Our target is a putative Fis-like DNA-binding protein, with this sequence: MNSTDLPACINAKLEHYFSQLKGEKATGVHKMVMNEGESITLKFVLDKVGQNQSEAARILGMNRGTLKKKIELYKL

Our binder is a nanobody, which starts out as: AVQLQASGGGFVQPGGSLRLSCAASGFASDLYNMNWFRQAPGKEREFVSEIGPFLDTTYYADSVKGRFTISRDNSKNTVYLQMNSLRAEDTATYYCAKGRPGGSGGGEIDYWGQGTQVTVSS

Predicted complex (target, then binder):
Amino acid sequence: MNSTDLPACINAKLEHYFSQLKGEKATGVHKMVMNEGESITLKFVLDKVGQNQSEAARILGMNRGTLKKKIELYKL
Amino acid sequence: AVQLQASGGGFVQPGGSLRLSCAASGFASDLYNMNWFRQAPGKEREFVSEIGPFLDTTYYADSVKGRFTISRDNSKNTVYLQMNSLRAEDTATYYCAKGRPGGSGGGEIDYWGQGTQVTVSS
Repeated sequence: MNSTDLPACINAKLEHYFSQLKGEKATGVHKMVMNEGESITLKFVLDKVGQNQSEAARILGMNRGTLKKKIELYKL
Repeated sequence: AVQLQASGGGFVQPGGSLRLSCAASGFASDLYNMNWFRQAPGKEREFVSEIGPFLDTTYYADSVKGRFTISRDNSKNTVYLQMNSLRAEDTATYYCAKGRPGGSGGGEIDYWGQGTQVTVSS
């Protein structure tokens, strides 16, 4: 599925997630969705500014210290 | 029961390629962060690569970026590591690992699979 419709993509992925649980309790869905989206965004901006964290933080609207922690978390 | 079976290791010359497979059973692997780690003799186990559960976002250790590619085939419940331009430094036991539900990368491993040996030597 090649989609430029972000809501449709997210809904399809969530439908898949719930369909595959097979009786397991759903958990961590917010973190799952938000971490993947955040990681992609941070990676894109960091690449665009040549890994300049100060400039990336300004573009992202994010505190530089927070950005540094997330870079370590996502292994960017 | 959760099982991770890593395979595809072997002996290869520098510059060569190998493709590792991690067949998962007992759970749907595309619901989790799936990981490759490696451990050379006398060294600590180190992160190699990760593929995320929701958007298949991929992550790589700096030492392997541009040479290794992680992927998954959900129809086979299997994760792969394509290793190109292999170097002697890549010699290690490679481990497939399952992340915890809702966990972030690398540091939140729920289950470790058996390793497969990769040896790069001229």

Residues are numbered sequentially along each chain, without an antibody numbering scheme. Every structure here is a computed model, and every statement about binding is a prediction drawn from that model, with nothing measured.

The site is mostly helical. In the binder's CDR1, Leu31 rests on the target's Tyr17, Gln20 and Leu21, while Asp30 and Tyr32 hydrogen-bond to target His16 and Glu24. In CDR2, Phe54 lies against a largely hydrophobic patch, Leu55 and Thr57 meet target Glu36, and Tyr59 reaches target Ser39. CDR3 touches the target's Thr27 and Leu73, and framework Phe47 leans on target Lys75. We compare each variant with the working design, meaning the best one so far.

We begin in CDR3, with aspartate in place of Gly105. The prediction is essentially unchanged. The glycine only grazes the target's Leu73 and Lys75, and the variant has no reliable modeled pose, so we cannot say what the new carboxylate does. We keep the starting design.

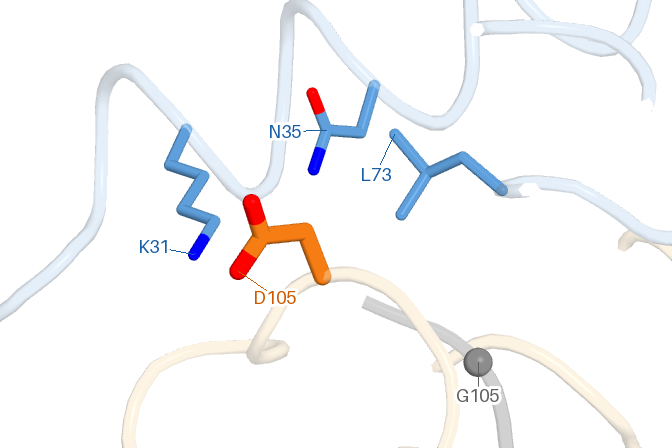
Aspartate (orange) in place of Gly105 (gray), laid onto the earlier design's pose, with target Lys31, Asn35 and Leu73 (blue). Here and below, any dashes link polar atoms that lie close in one sampled model; the text goes by what most predictions agree on, which may be fewer bonds.

In CDR1, phenylalanine in place of Leu31 comes out behind in the prediction. Leucine fits against the target's Tyr17, Gln20 and Leu21. A larger, flat ring may suit that surface less well, but the variant cannot be placed with confidence, so this is conjecture. Leucine stays.

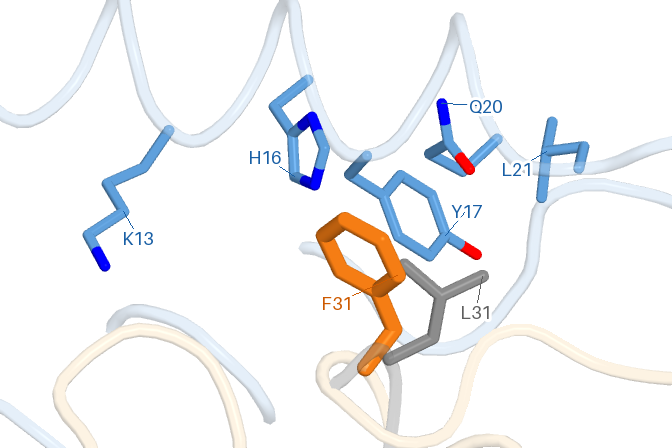
Phenylalanine in place of Leu31, with target Tyr17, Gln20 and Leu21.

Now take alanine in place of Pro53, in CDR2. This mutation is computed to be highly favorable. Both residues pack against target Met32, but alanine adds a backbone hydrogen bond to target Glu36. The backbones of the binder's Asp56 and Thr57 also gain bonds to that glutamate, and Thr57 now packs against it, while Phe54 ceases to.

Proline has no backbone NH to donate, and its ring restricts the chain. Removing it plausibly both supplies a donor and lets the loop settle around the carboxylate. This variant becomes the working design.

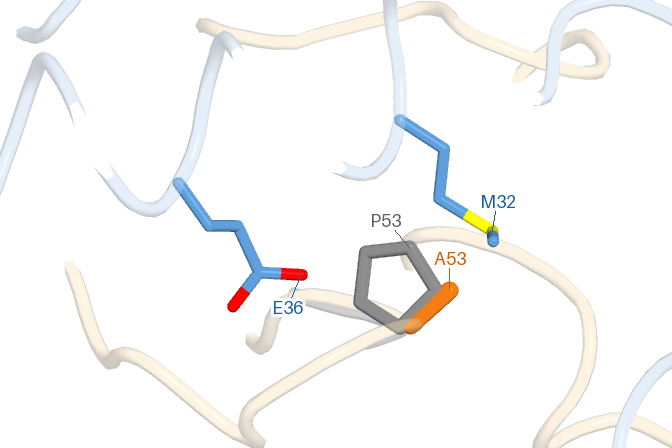
Alanine in place of Pro53, with target Met32 and Glu36.

Next door, asparagine in place of Gly52 is expected to give a weaker binder. Glycine hardly reaches target Glu36. Asparagine presses against it, and the backbone bond from the binder's Ala53 disappears. The added contact seems a poor trade for that hydrogen bond, so we keep glycine.

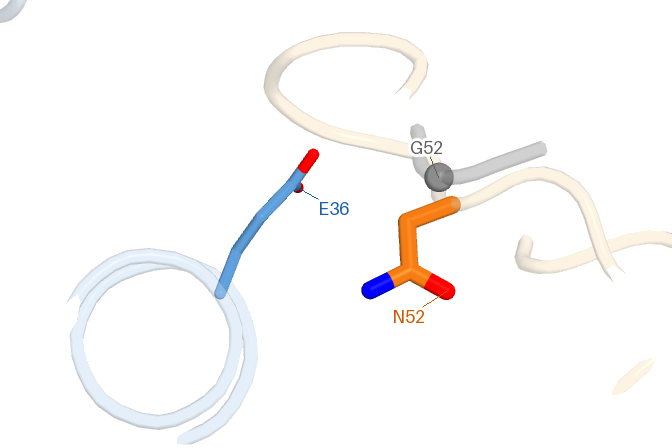
Asparagine in place of Gly52, beside target Glu36.

Back in CDR3, proline in place of Gly105 comes out ahead in the prediction. Where glycine only brushed the surface, proline packs against the target's Tyr74 and Lys75. The binder's Ser104 also regains the contact with target Leu73 that it had at the start. The ring offers nonpolar surface and probably steadies a glycine-rich loop. We carry Pro105 forward alongside Ala53.

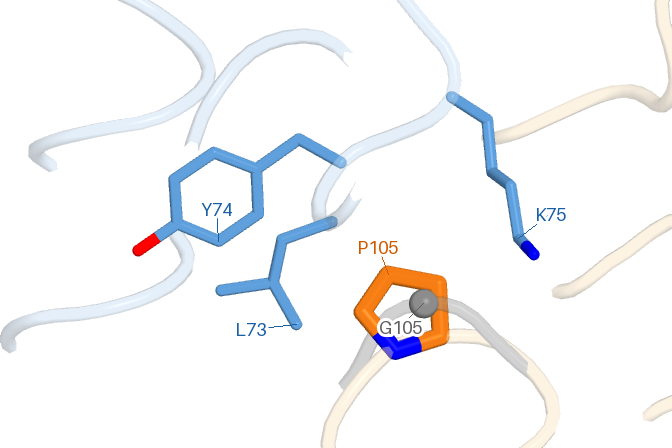
Proline in place of Gly105, with target Leu73, Tyr74 and Lys75.

The next variant has histidine in place of Leu55 and isoleucine in place of Ser104. The pair is computed to be strongly unfavorable. In the working design, Leu55 lies against target Glu36 and bonds to it through the backbone, while Ser104 touches target Leu73. With no trustworthy pose for the variant and both positions changed together, we cannot assign the loss to either. Neither mutation is kept.

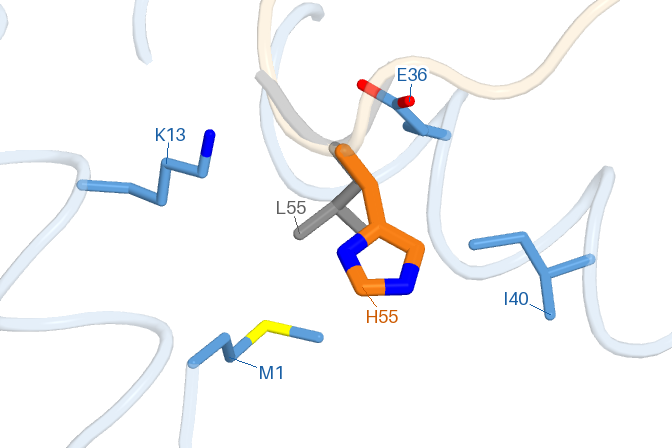
Histidine in place of Leu55, with target Lys13, Glu36 and Ile40.

With isoleucine in place of Leu55, the prediction comes out about level. Isoleucine preserves the backbone bond and the packing at target Glu36, and it also touches the target's Lys13 and Ile40. These similar aliphatic side chains appear interchangeable here, and the extra contacts bring no clear benefit. The working design keeps leucine.

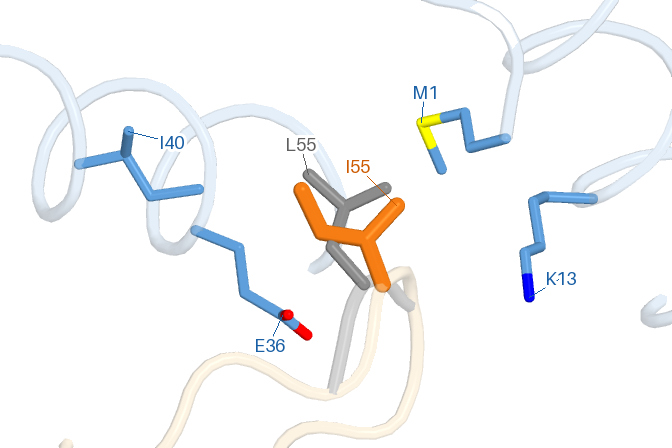
Isoleucine in place of Leu55, with target Lys13, Glu36 and Ile40.

Arginine in place of Gly52 falls far behind in the prediction. A positive charge near target Glu36 might sound attractive, but the model shows packing against the glutamate without a salt bridge. As with asparagine, the binder's Ala53 loses its backbone bond, and a new contact between binder Pro101 and target Met32 does not compensate. A side chain here probably crowds the loop, and glycine stays.

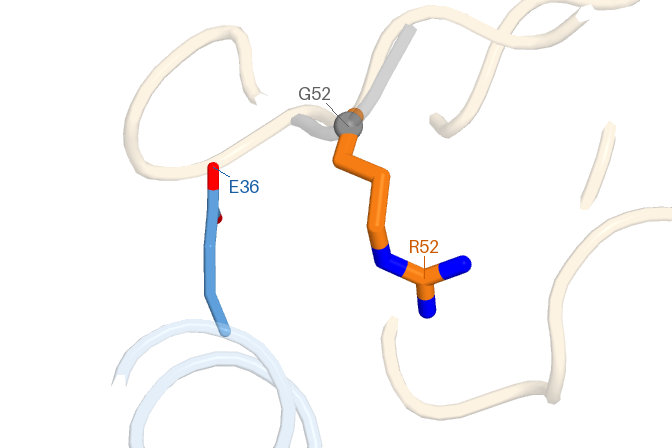
Arginine in place of Gly52, beside target Glu36.

Now consider serine in place of Gly103 together with leucine in place of Ser104, both in CDR3. This variant is expected to be a stronger binder. Position 103 only skims target Asn35, before and after. At 104, serine touched target Leu73, whereas leucine covers both Leu73 and Tyr74. A larger hydrophobic group on those side chains is a reasonable explanation, although neither mutation is tested alone. Both enter the working design.

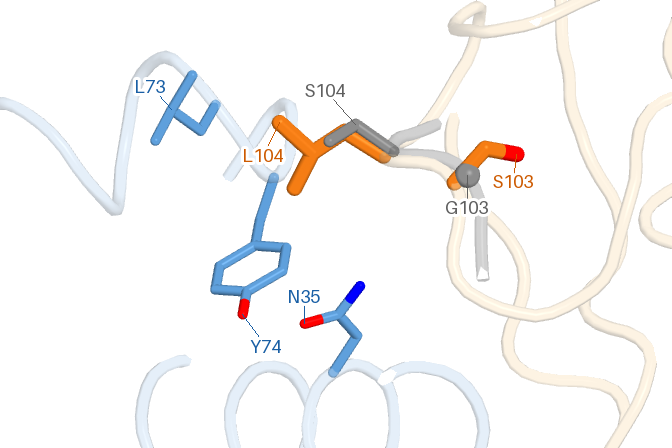
Leucine in place of Ser104 and serine in place of Gly103, with target Asn35, Leu73 and Tyr74.

In CDR2, we pair arginine in place of Phe54 with phenylalanine in place of Tyr59. The combination is computed to be very unfavorable, and we set it aside. Phe54 normally sits among the target's Ile10, Lys13, Leu14, Met32 and Val33, and Tyr59 hydrogen-bonds to target Ser39. The variant yields no dependable pose. Putting a charge into a greasy patch could be costly, as could deleting the tyrosine hydroxyl, and we cannot separate the two.

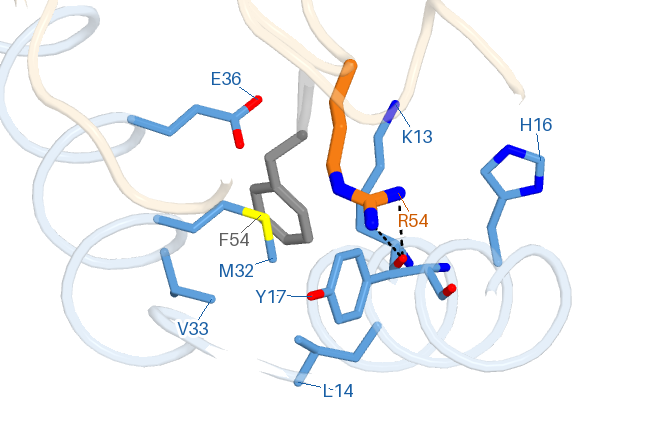
Arginine in place of Phe54, with target Lys13, Leu14, Met32, Val33 and Glu36.

Isoleucine in place of Tyr59 is expected to make a much weaker binder. Tyrosine both packs against target Ser39 and hydrogen-bonds to it. Isoleucine does neither, touching target Lys75 instead. A hydrogen bond that the working design makes from framework Lys65 to the backbone of target Lys75 also goes. The position seems to need reach or a hydroxyl, perhaps both, so tyrosine remains.

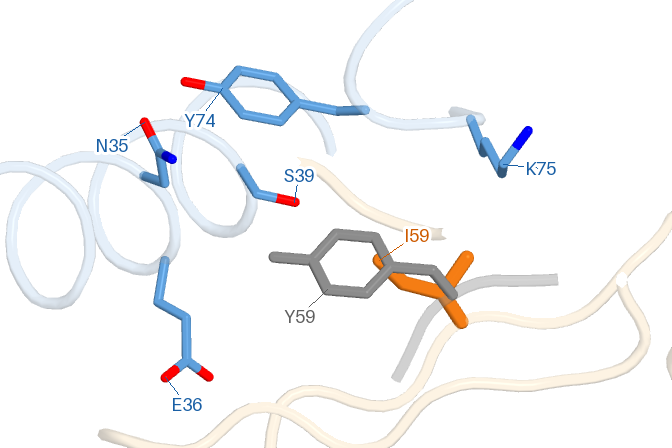
Isoleucine in place of Tyr59, with target Ser39, Tyr74 and Lys75.

Another variant combines arginine in place of Leu31 with arginine in place of Gly52. It comes out far behind in the prediction. Arg31 keeps leucine's packing partners and adds a salt bridge to target Glu24. Arg52 again presses on target Glu36, and the hydrogen bonds from the binder's Ala53 and Lys65 are lost. Since Arg52 alone was very unfavorable earlier, it may be enough to explain this result, which leaves the effect of Arg31 unknown. We take neither forward.

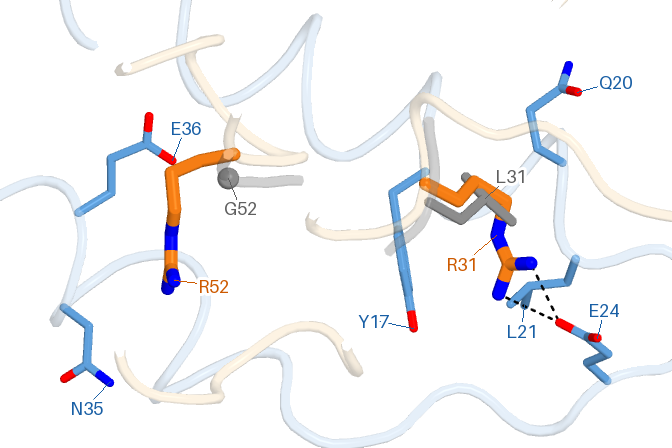
Arginines in place of Leu31 and Gly52, with target Tyr17, Gln20, Leu21, Glu24 and Glu36.

What about asparagine in place of Tyr59? It is computed to be strongly unfavorable. Asparagine makes only glancing contact with the target's Ser39, Tyr74 and Leu76. The hydrogen bond to Ser39 is gone, as is the one from binder Lys65. Polarity alone is apparently not enough: like isoleucine, asparagine is probably too short to stand in for tyrosine, which we retain.

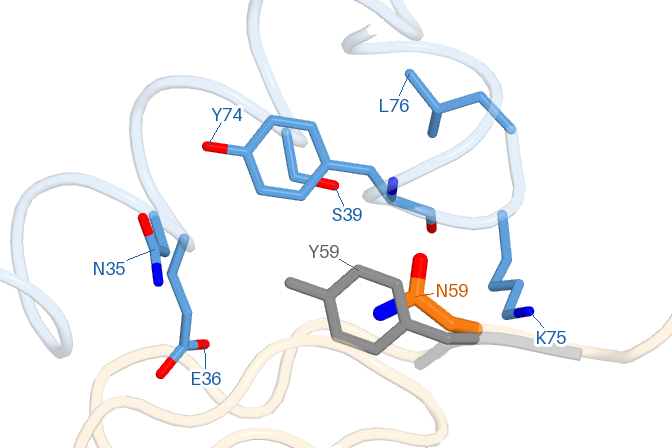
Asparagine in place of Tyr59, with target Ser39, Tyr74 and Leu76.

With valine in place of Gly52, we expect a much weaker binder. Valine pushes up against target Glu36, the binder's Ala53 and Lys65 lose their hydrogen bonds, and its Tyr59 stops packing against target Ser39. Polar, charged and hydrophobic replacements have now all cost the same Ala53 bond. That suggests a lack of room, or a backbone shape that glycine adopts most easily. Glycine stays.

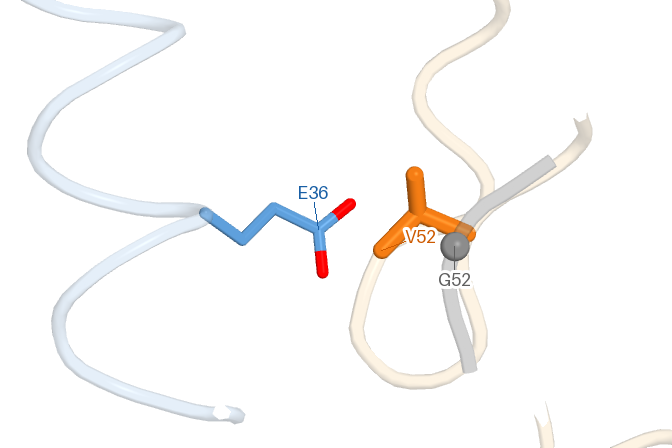
Valine in place of Gly52, beside target Glu36.

We return to phenylalanine in place of Leu31, now on the current working design. It again comes out behind in the prediction and is not kept. This time we have a pose, and the ring meets the same target residues as leucine: Tyr17, Gln20 and Leu21. The contacts therefore do not explain the loss, though a poorer match of shape is possible.

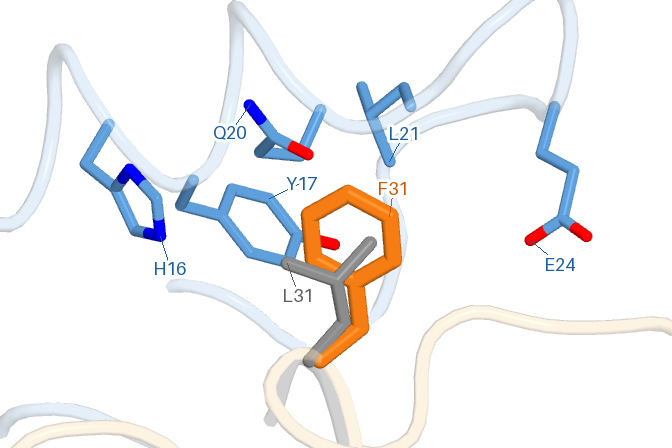
Phenylalanine in place of Leu31, with target His16, Tyr17, Gln20, Leu21 and Glu24.

In CDR2, aspartate in place of Thr57 is computed to be highly unfavorable. The backbone bond to target Glu36 survives, but threonine's side-chain hydrogen bond and packing there are lost, along with the bond from binder Lys65. In exchange, aspartate touches target Ile40 and forms a salt bridge with target Lys43, which also bonds to the backbone of binder Thr58. The likely trouble is that a hydroxyl partner for Glu36 has become a like charge, at a cost the salt bridge cannot repay. We keep threonine.

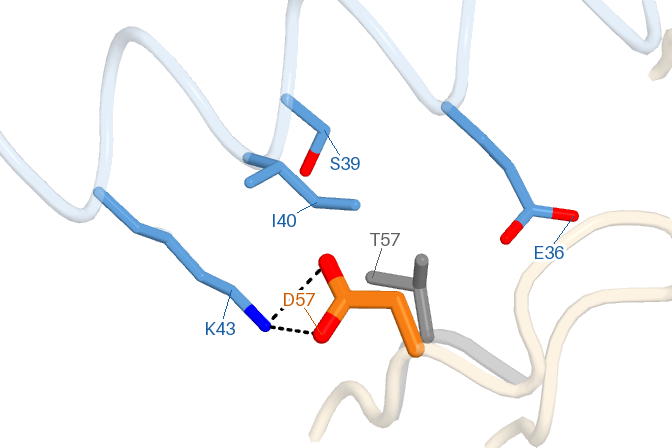
Aspartate in place of Thr57, with target Glu36, Ser39, Ile40 and Lys43.

In CDR3, valine in place of Gly102 lands far behind in the prediction. Glycine's backbone hydrogen-bonds to target Asn35, whereas valine scarcely contacts that residue. Its branched side chain may hold the loop away from the helix or disfavor the necessary turn. Glycine is retained.

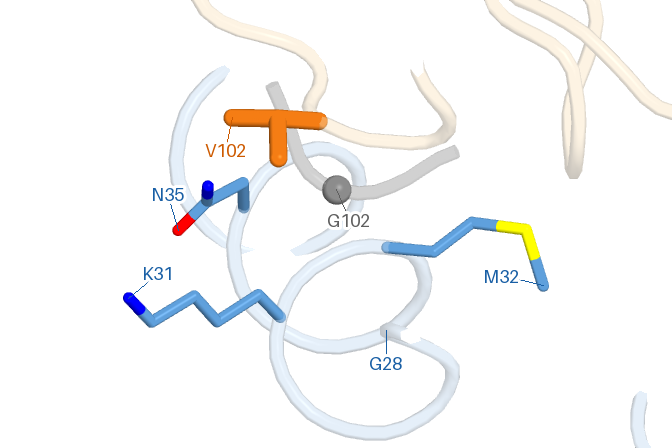
Valine in place of Gly102, with target Gly28, Lys31, Met32 and Asn35.

The best design of the series thus has alanine in place of Pro53, serine in place of Gly103, leucine in place of Ser104 and proline in place of Gly105. It comes out far ahead of the start in the prediction, with moderate confidence in the modeled interface.

Its sequence is: AVQLQASGGGFVQPGGSLRLSCAASGFASDLYNMNWFRQAPGKEREFVSEIGAFLDTTYYADSVKGRFTISRDNSKNTVYLQMNSLRAEDTATYYCAKGRPGSLPGGEIDYWGQGTQVTVSS

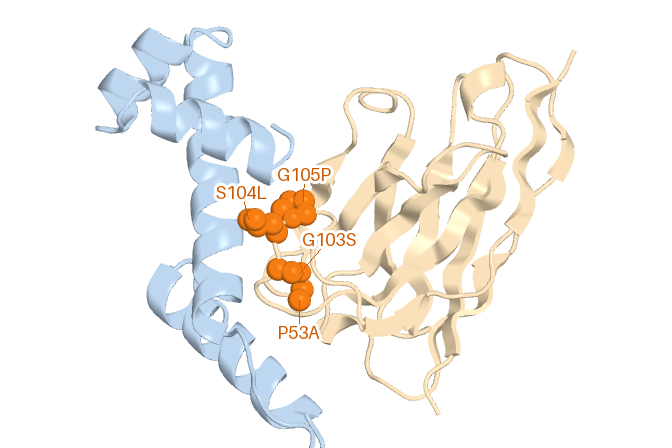
The final complex, with the target pale blue, the binder pale orange and the side chains that differ from the start as orange spheres.

So what does this target want from a binder? Above all, the predictions favor a CDR2 whose backbone, from position 53 through 57, hydrogen-bonds to target Glu36. That goes with glycine at 52, alanine at 53, leucine or isoleucine at 55, and threonine at 57. Phe54 covers the neighboring hydrophobic patch, although its contribution is never isolated, and tyrosine is preferred at 59, where it reaches target Ser39.

On either side, the predictions favor leucine over phenylalanine at binder position 31, and glycine at 102, close to target Asn35. They also favor Ser103 and Leu104 as a pair, and proline at 105, which together leave nonpolar side chains against the target's Leu73 and Tyr74.

They argue against a side chain at binder position 52, proline at 53, a negative charge at 57, shorter residues at 59 and branched bulk at 102. In these models, extra packing or a new salt bridge does not make up for disturbing the hydrogen bonds around the target's Glu36.